# Side-chain replacements in an antibody Fv designed against antibiotic biosynthesis monooxygenase

The target was antibiotic biosynthesis monooxygenase: MFIVHVDFDVAPQDRPHALAVLRMEVEDVRALPGCRSFAPYPDPANPSRISIVHEWETTEAFAAYAASEAFARSGEELRPLMTAPPSSRRFDATLIEDRA

The starting Fv, numbered sequentially along each chain, was: VH: DVQLQESGPSLVKPSQTLSLTCSVTGDSISNRIWSWIRKFPGNRLEYMGYVDFNGKTYYNPSLKSRISITRDTSKNQYYLDLNSVTTEDTATYYCANYGLAYWGQGTLVTVSA VL: DIVLTQSPATLSVTPGNSVSLSCRASQSVSIFLHWYQQKSHESPRLLIKYASTRMSGIPSRFRGRGRGTRFRLSINSVETEDFGMYFCQQSKTQLRTFGGGTKLEIK

Folding the sequences together gives this model.
Amino acid sequence: MFIVHVDFDVAPQDRPHALAVLRMEVEDVRALPGCRSFAPYPDPANPSRISIVHEWETTEAFAAYAASEAFARSGEELRPLMTAPPSSRRFDATLIEDRA
Amino acid sequence: DVQLQESGPSLVKPSQTLSLTCSVTGDSISNRIWSWIRKFPGNRLEYMGYVDFNGKTYYNPSLKSRISITRDTSKNQYYLDLNSVTTEDTATYYCANYGLAYWGQGTLVTVSA
Amino acid sequence: DIVLTQSPATLSVTPGNSVSLSCRASQSVSIFLHWYQQKSHESPRLLIKYASTRMSGIPSRFRGRGRGTRFRLSINSVETEDFGMYFCQQSKTQLRTFGGGTKLEIK
């Protein structure tokens, strides 16, 4: 399983808009082949921070997302709002347990 | 505010290359994805393609390999070249951002012998 | 290509009356359907993005709705400044496509 954590900052007054942009893409991203999850979150302790946690079956599935229209649409809206370049941490992970 | 303005010749002969410039003010062109659109006589709009943050392009398949979109970040301009034009390429050409929220005023290009 | 079919092609209305314009997509575009107004000798003006989100400065008499393949733009109490062409446009795919337009004209 391929896991990606994306983190970036916007001005605090822009965060509601940035989250709305990401929310509009969620359905399309989750429908992409190999997408296991895609979830944007505000950081409750840092009013500027947005984090995106997403999980892909393969690195190829993630690469297809990075080339997707959903990525391009959100990137065009979000990049002007970012106060610094986003960070992207990527993990090759094995599911140990899935408890309900 | 982001503003866009098209410039270039209004008349091009068949088989030549149509070349247009879009000048952008109010933002750096490195920060957005930039589009070309054209409107034919009879009000049909056609998306032509874009150039992204990194200079990578996408072109409408109907324009095949006739189209080229490039940019010059130092001049804050991006460009359209359409090769081997015919009278069917007569249209008003618009530059716009990717979200098609900011448009230039449009420039009519007539292809005629 | 995703084909957008707009109807009617022409809509004649007396100012003060309300109208509804239709846009149908050949396959689902989810909410990625946008509405534009274009008056003579002007560039297209984005009115509604993402099916229902009004752009800043657009009067509340303009309302969009729909999802998937069927979309409508409503204009309540049409004003004289509203006459012109209306286009729908989809951004579900890299290849953006436009509807053929509806001409809104004075009756």
């Amino acid at each position: 399983m391929f896991i990606v954590h994306v983190d970036f900052d916007v001005a605090p007054q822009d965060r509601p808009h940035a989250l709305a942009v990401l929310r509009m893409e969620v359905e399309d991203v989750r429908a992409l082949p190999g997408c296991r999850s895609f979830a944007p979150y505000p950081d409750p302790a840092n009013p500027s921070r947005i984090s995106i946690v997403h999980e892909w079956e393969t690195t190829e599935a993630f690469a297809a997302y990075a080339a997707s229209e959903a990525f391009a649409r959100s990137g065009e809206e979000l990049r002007p709002l970012m106060t610094a370049p986003p960070s992207s941490r990527r993990f090759d992970a094995t599911l140990i347990e899935d408890r309900a | 505010d982001v503003q866009l303005q098209e410039s270039g010749p209004s008349l091009v002969k068949p088989s030549q290359t149509l070349s247009l410039t879009c000048s952008v003010t109010g933002d750096s062109i490195s920060n957005r994805i930039w589009s070309w659109i054209r409107k034919f006589p009879g009000n049909r709009l056609e998306y032509m393609g874009y150039v992204d943050f990194n200079g990578k392009t996408y072109y409408n398949p109907s324009l095949k390999s006739r189209i080229s979109i490039t940019r010059d970040t130092s001049k804050n301009q991006y460009y359209l070249d359409l090769n081997s034009v015919t009278t069917e390429d007569t249209a008003t050409y618009y530059c716009a951002n990717y979200g098609l929220a900011y448009w230039g005023q449009g420039t009519l290009v007539t292809v005629s012998a | 290509d995703i084909v957008l079919t707009q109807s009617p092609a022409t809509l004649s209305v007396t100012p003060g009356n309300s109208v509804s314009l239709s846009c149908r997509a050949s396959q689902s575009v989810s909410i990625f359907l946008h509405w534009y107004q274009q008056k003579s000798h002007e560039s297209p003006r984005l009115l509604i993005k993402y099916a229902s989100t009004r752009m800043s400065g657009i009067p509340s008499r303009f309302r969009g709705r729909g999802r998937g393949t069927r979309f409508r733009l409503s204009i309540n109490s049409v004003e004289t400044e509203d006459f012109g062409m209306y286009f729908c446009q989809q951004s579900k795919t890299q290849l953006r496509t436009f509807g053929g337009g509806t001409k809104l004209e004075i009756k």

All structures and binding effects were computational predictions, and none was measured.

## 1. Heavy-chain 32 and light-chain 92

Replacing heavy-chain R with N at position 32 and light-chain K with H at position 92 loosened the predicted hold on the target relative to the parent, here the starting design. R32 had formed a salt bridge with target E76, while K92 had paired with target D28 and hydrogen-bonded through the backbone to target R73. The variant could not be placed reliably, perhaps because both positive charges facing these acidic residues were removed.

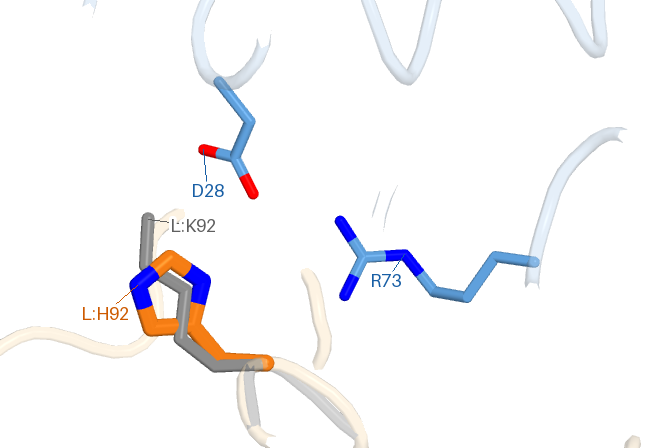
Light-chain K to H at position 92, overlaid on the parent's pose near target D28 and R73, with the old side chain gray, the new one orange and target residues blue. In every panel, a dashed line is a polar contact in that particular model; a bond that most other predictions lack is treated as absent in the text.

## 2. Heavy-chain 32 and 97

The variant with heavy-chain R to N at position 32 and N to L at position 97 was a worse predicted binder than the parent. N97 had only grazed target E76, the salt-bridge partner of R32. Again no reliable pose emerged. The shared replacement cast suspicion on asparagine at position 32, although it was never tested alone.

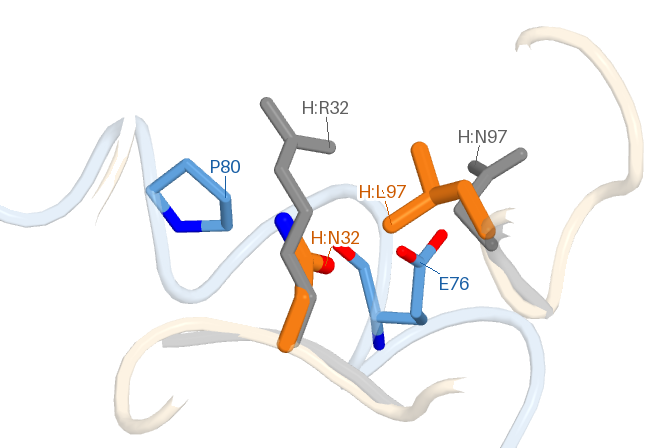
Heavy-chain R to N at position 32 and N to L at position 97, overlaid on the parent's pose near target E76 and P80.

## 3. Heavy-chain 30 and 33

Heavy-chain S to T at position 30 with I to Y at position 33 appeared to raise the predicted affinity. T30, like the serine, merely brushed target R79. Y33, in CDR-H1, kept the isoleucine's packing against target A72 and added a backbone hydrogen bond with target E76. A broad ring may cover this helical surface better, though the replacements were not separated. This variant became the parent.

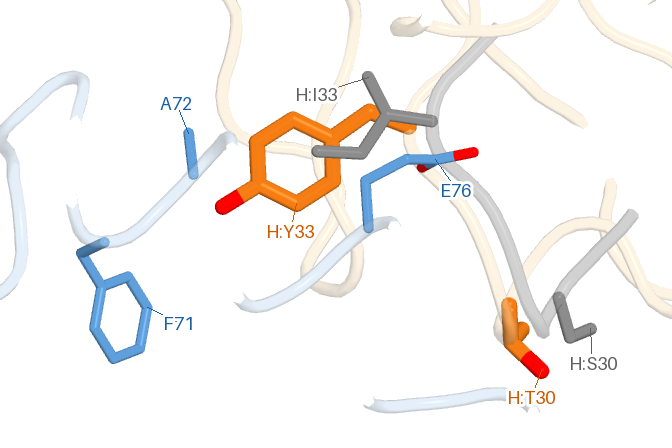
Heavy-chain I to Y at position 33 and S to T at position 30, with target F71, A72 and E76.

## 4. Heavy-chain 99 and light-chain 96

Introduced into the parent, heavy-chain G to S at position 99 and light-chain R to Y at position 96 produced a large loss in predicted binding. G99 had lain at the edge of target E76, and R96 had formed a salt bridge with target E69. The variant had no dependable pose. Tyrosine could not supply the charge, and serine may have crowded CDR-H3.

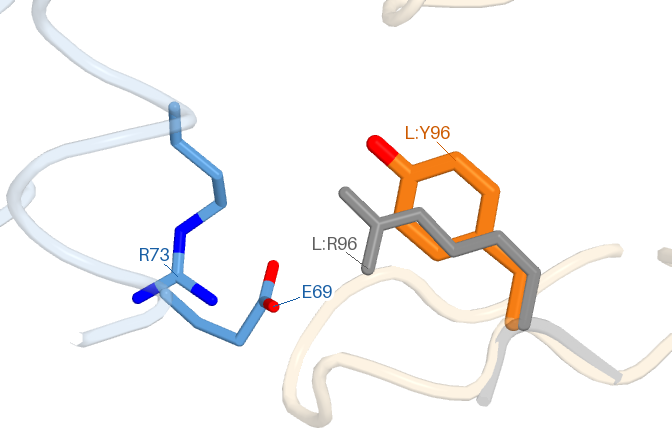
Light-chain R to Y at position 96, overlaid on the parent's pose near target E69 and R73.

## 5. Heavy-chain 33 and light-chain 50

Heavy-chain Y to I at position 33 and light-chain Y to K at position 50 left the modelled hold much looser, with no credible pose. The first replacement restored a starting residue. The second removed a CDR-L2 tyrosine that both rested against target M24 and hydrogen-bonded to target E77. Lysine could in principle pair with that glutamate, but offers no ring to cover the methionine.

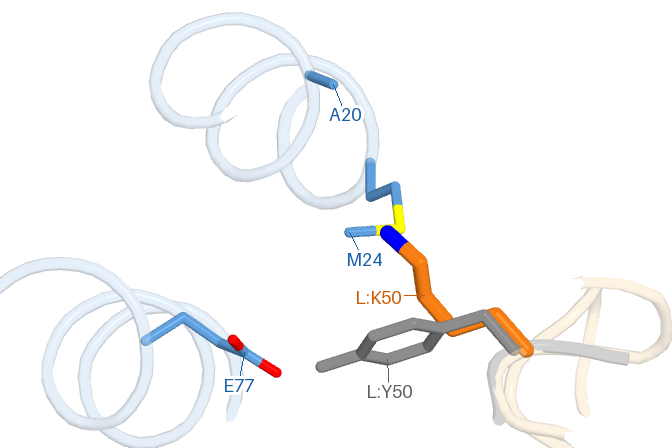
Light-chain Y to K at position 50, overlaid on the parent's pose near target A20, M24 and E77.

## 6. Heavy-chain 99 and light-chain 94

With heavy-chain G to Y at position 99 and light-chain Q to H at position 94, the variant was a far worse predicted binder than the parent. Q94 had lain against target E69, but the new contacts could not be assigned reliably. Both variants that gave position 99 a side chain fared badly, suggesting little room beside target E76, although each carried another replacement.

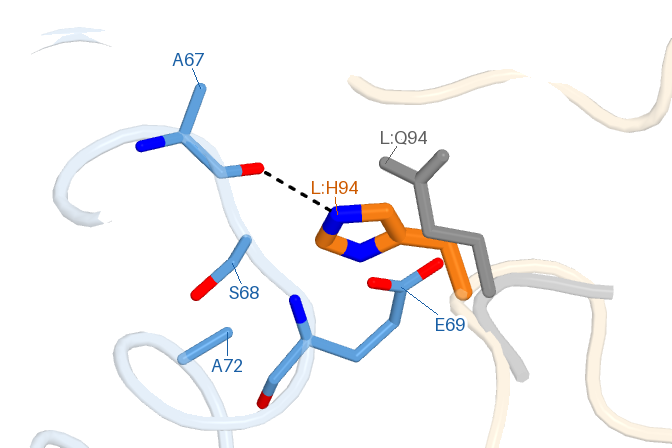
Light-chain Q to H at position 94, with target A67, S68, E69 and A72.

## 7. Heavy-chain 98 and 100, light-chain 93 and 94

Predicted affinity rose with heavy-chain Y to P at position 98 and L to G at position 100, combined with light-chain T to E at position 93 and Q to S at position 94. Y98 had hydrogen-bonded to target E69 and lain against target A72, R73 and E76, whereas P98 met only E76. Heavy-chain position 100 made no stable contact with either residue, and light-chain E93 and S94 touched the target only lightly.

Elsewhere, heavy-chain Y50 gained a hydrogen bond to target E69, and heavy-chain R32 exchanged its salt bridge for packing against target P80, so that bridge was evidently dispensable. The contacts did not readily explain the gain, which may have reflected a reshaped CDR-H3. All four replacements were carried forward.

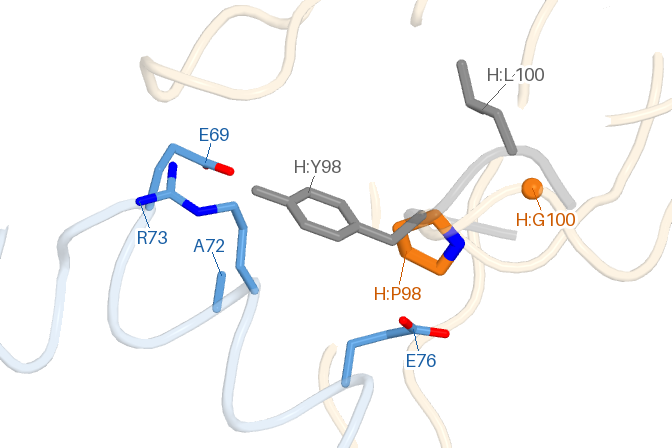
Heavy-chain Y to P at position 98 and L to G at position 100, with target E69, A72, R73 and E76.

## 8. Heavy-chain 98 and light-chain 94

Heavy-chain P to Y at position 98 and light-chain S to R at position 94 produced essentially no net change in predicted binding. Y98 recovered its former contacts, while R94 lay against target E69 and hydrogen-bonded to the backbone of target A67. These richer contacts brought no evident advantage, and the parent was retained.

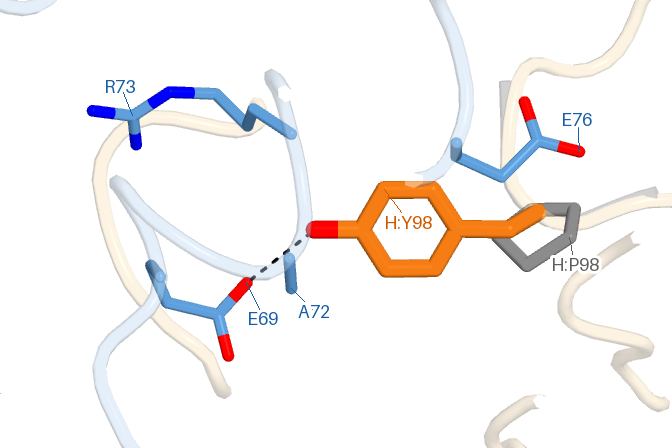
Heavy-chain P to Y at position 98, with target E69, A72, R73 and E76.

## 9. Heavy-chain 53 and light-chain 31

Heavy-chain F to S at position 53 and light-chain I to P at position 31 tightened the predicted hold. F53 had packed against target R79 and I31 against target M24, but their smaller successors only skimmed those residues. Heavy-chain Y50 also lost its hydrogen bond to target E69. The contacts therefore did not account for the gain, though proline may have stiffened CDR-L1. This variant became the parent.

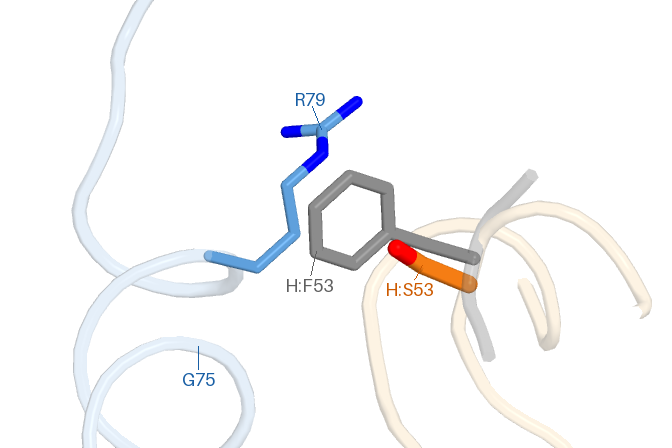
Heavy-chain F to S at position 53, with target G75 and R79.

## 10. Heavy-chain 33 and 53

The variant carrying heavy-chain Y to N at position 33 and S to A at position 53 was a much worse predicted binder. Y33 had spread across target A72, G75 and E76. N33 made backbone hydrogen bonds with A72 and E76 but no longer covered G75, and heavy-chain P98 lost its packing on E76. A53 settled against target R79, and heavy-chain Y50 regained its bond to target E69. The added hydrogen bonds apparently could not substitute for the ring.

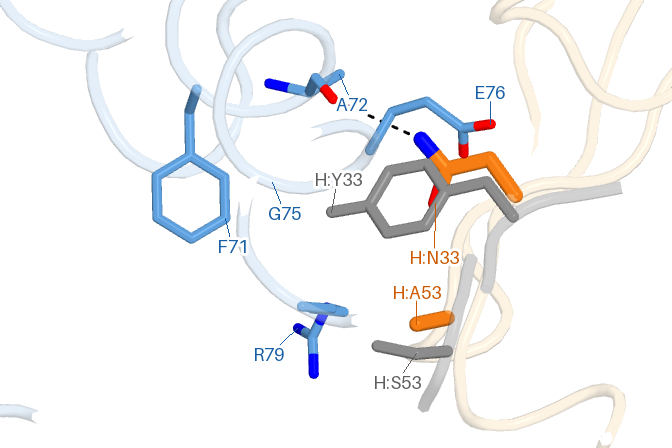
Heavy-chain Y to N at position 33 and S to A at position 53, with target F71, A72, G75, E76 and R79.

## 11. Heavy-chain 31 and 33

Heavy-chain N to L at position 31 with Y to T at position 33 appeared to lower predicted affinity sharply, and the binder's placement became uncertain. N31 had been peripheral, just reaching target R79 and P80. Threonine was probably too short to span the surface covered by Y33, although the leucine may also have contributed.

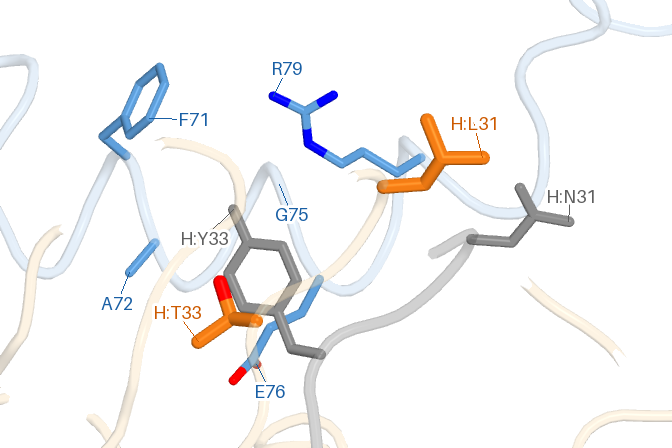
Heavy-chain Y to T at position 33 and N to L at position 31, with target F71, A72, G75, E76 and R79.

## 12. Heavy-chain 31 and 53

In the parent, heavy-chain N to Q at position 31 and S to A at position 53 produced little net change in computed binding. The longer Q31 hydrogen-bonded to target R79, against which A53 also packed. Target E76 gained a salt bridge from light-chain R96 but lost a hydrogen bond from heavy-chain N97. The parent was kept. Because A53 was tolerated here, N33 was the likelier cause of the loss in variant 10.

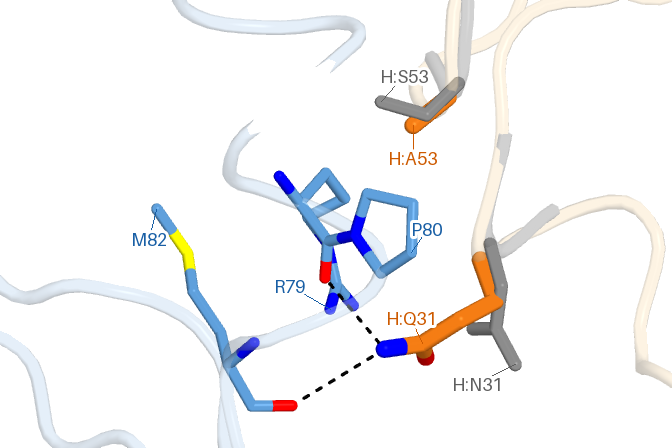
Heavy-chain N to Q at position 31 and S to A at position 53, with target R79, P80 and M82.

## 13. Heavy-chain 33 and light-chain 91

Heavy-chain Y to H at position 33 and light-chain S to Y at position 91 left the predicted hold far looser. H33 stayed against target A72 and E76 but missed G75. Y91 kept the serine's backbone hydrogen bond with target R73 and added packing there. Heavy-chain Y50 gained a hydrogen bond to target E69, while light-chain Y50 lost its bond to target E77. Either the smaller ring at position 33 or the added bulk at position 91 could have disturbed the fit.

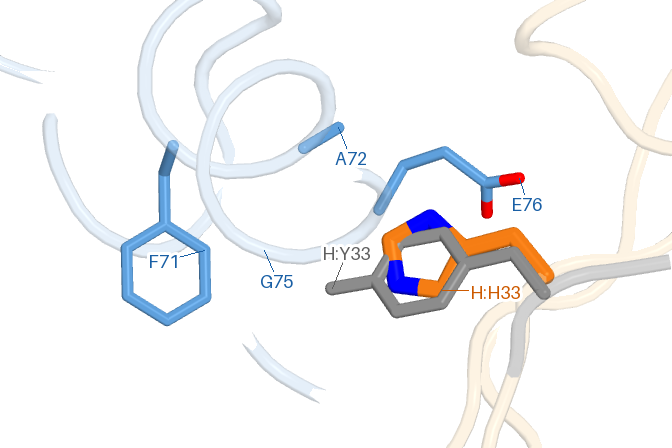
Heavy-chain Y to H at position 33, with target F71, A72, G75 and E76.

## 14. Position 32 of both chains

The variant with heavy-chain R to Y and light-chain F to L, each at position 32, was a far worse predicted binder than the parent. R32 had rested against target P80, and F32 against target E25 and R73. No trustworthy pose remained. Leucine lacks the flat aromatic face that suits an arginine neighbour, but the heavy-chain replacement could equally have been responsible.

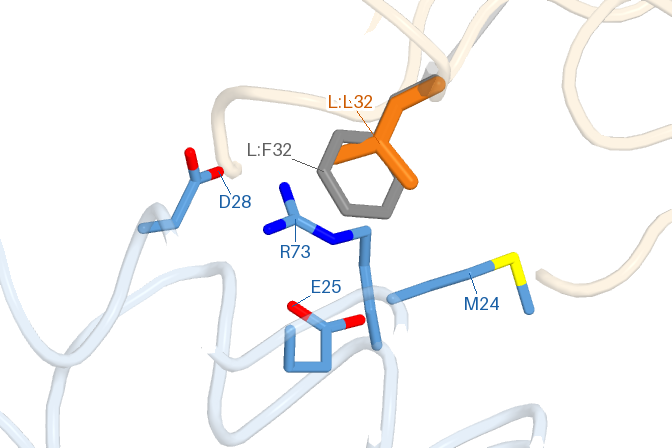
Light-chain F to L at position 32, overlaid on the parent's pose near target M24, E25, D28 and R73.

## 15. Heavy-chain 54 and light-chain 95

Heavy-chain N to D at position 54 and light-chain L to P at position 95 appeared to increase predicted affinity. Neither position held a persistent target contact before or after. Nevertheless, heavy-chain Y50 now hydrogen-bonded to target E69 and lay against target A72, and heavy-chain S53 packed against target R79. The effect was presumably indirect, perhaps through loop conformation. Both replacements were carried forward.

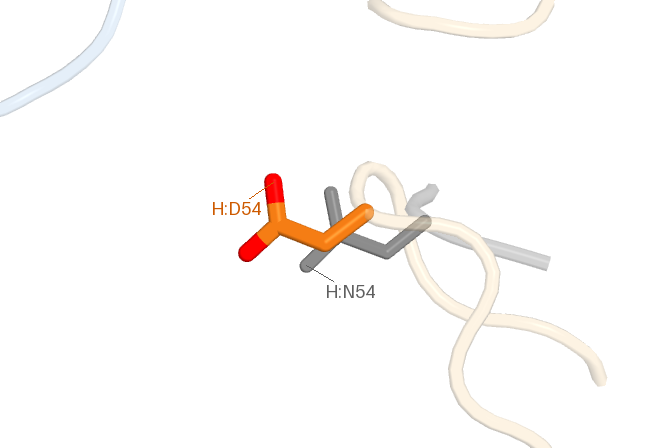
Heavy-chain N to D at position 54, with no target residue near enough to be drawn.

## 16. Heavy-chain 33, 50 and 56, light-chain 32

Heavy-chain Y to N at position 33, Y to K at position 50 and K to R at position 56, together with light-chain F to K at position 32, produced a large loss in predicted binding. N33 and K50 only grazed the target surface around A72 that the tyrosines had covered, and R56 lost the lysine's hydrogen bond to the backbone of target A66.

Light-chain K32 formed salt bridges with target E25 and D28, but placed its charge close to target R73. Hydrogen bonds appeared from heavy-chain S53 and light-chain S94, while those from heavy-chain G99 and light-chain Y50 disappeared. The new polar contacts seemingly could not offset the loss of aromatic packing.

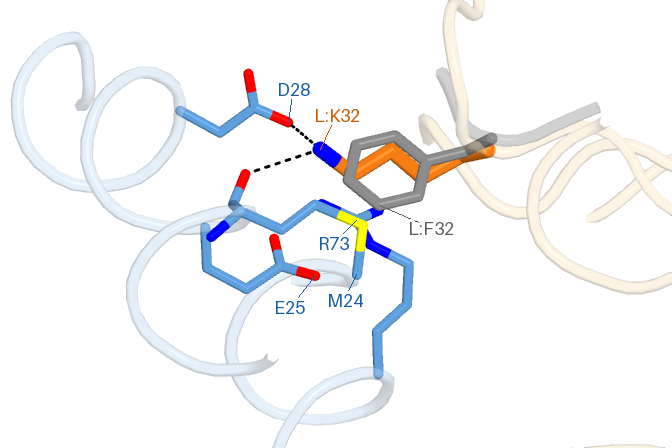
Light-chain F to K at position 32, with target M24, E25, D28 and R73.

## What the predictions favored

Variant 15 was the best design overall, with a confidently modelled interface and far better predicted binding than the starting Fv. It combined the replacements of variants 3, 7, 9 and 15.

Its sequence was: VH: DVQLQESGPSLVKPSQTLSLTCSVTGDSITNRYWSWIRKFPGNRLEYMGYVDSDGKTYYNPSLKSRISITRDTSKNQYYLDLNSVTTEDTATYYCANPGGAYWGQGTLVTVSA VL: DIVLTQSPATLSVTPGNSVSLSCRASQSVSPFLHWYQQKSHESPRLLIKYASTRMSGIPSRFRGRGRGTRFRLSINSVETEDFGMYFCQQSKESPRTFGGGTKLEIK

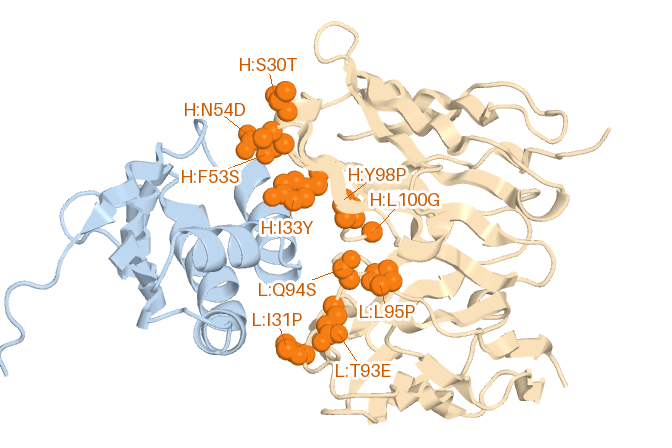
The final complex, with the target pale blue, the binder pale orange and side chains differing from the start as orange spheres.

The predictions favored aromatic cover over the target's helices: heavy-chain Y33 across target A72, G75 and E76, heavy-chain Y50 and Y58 against A72, light-chain F32 against target M24, E25 and R73, and light-chain Y50 between target M24 and E77. Positive side chains met the surrounding acids, with light-chain K49 at target E77, K92 at D28, and R96 at E69 and E76. Heavy-chain R32 lay against target P80, while heavy-chain K56 and G99 and light-chain S91 contributed hydrogen bonds involving the backbone.

Prolines at heavy-chain 98 and light-chain 31 and 95, and a small residue at heavy-chain 53, accompanied predicted gains, although no replacement was tested alone. The predictions argued against shrinking heavy-chain Y33, enlarging heavy-chain G99 or light-chain S91, removing heavy-chain R32 or light-chain K92 or R96, and trading the rings at light-chain 32 and 50 for aliphatic or charged side chains.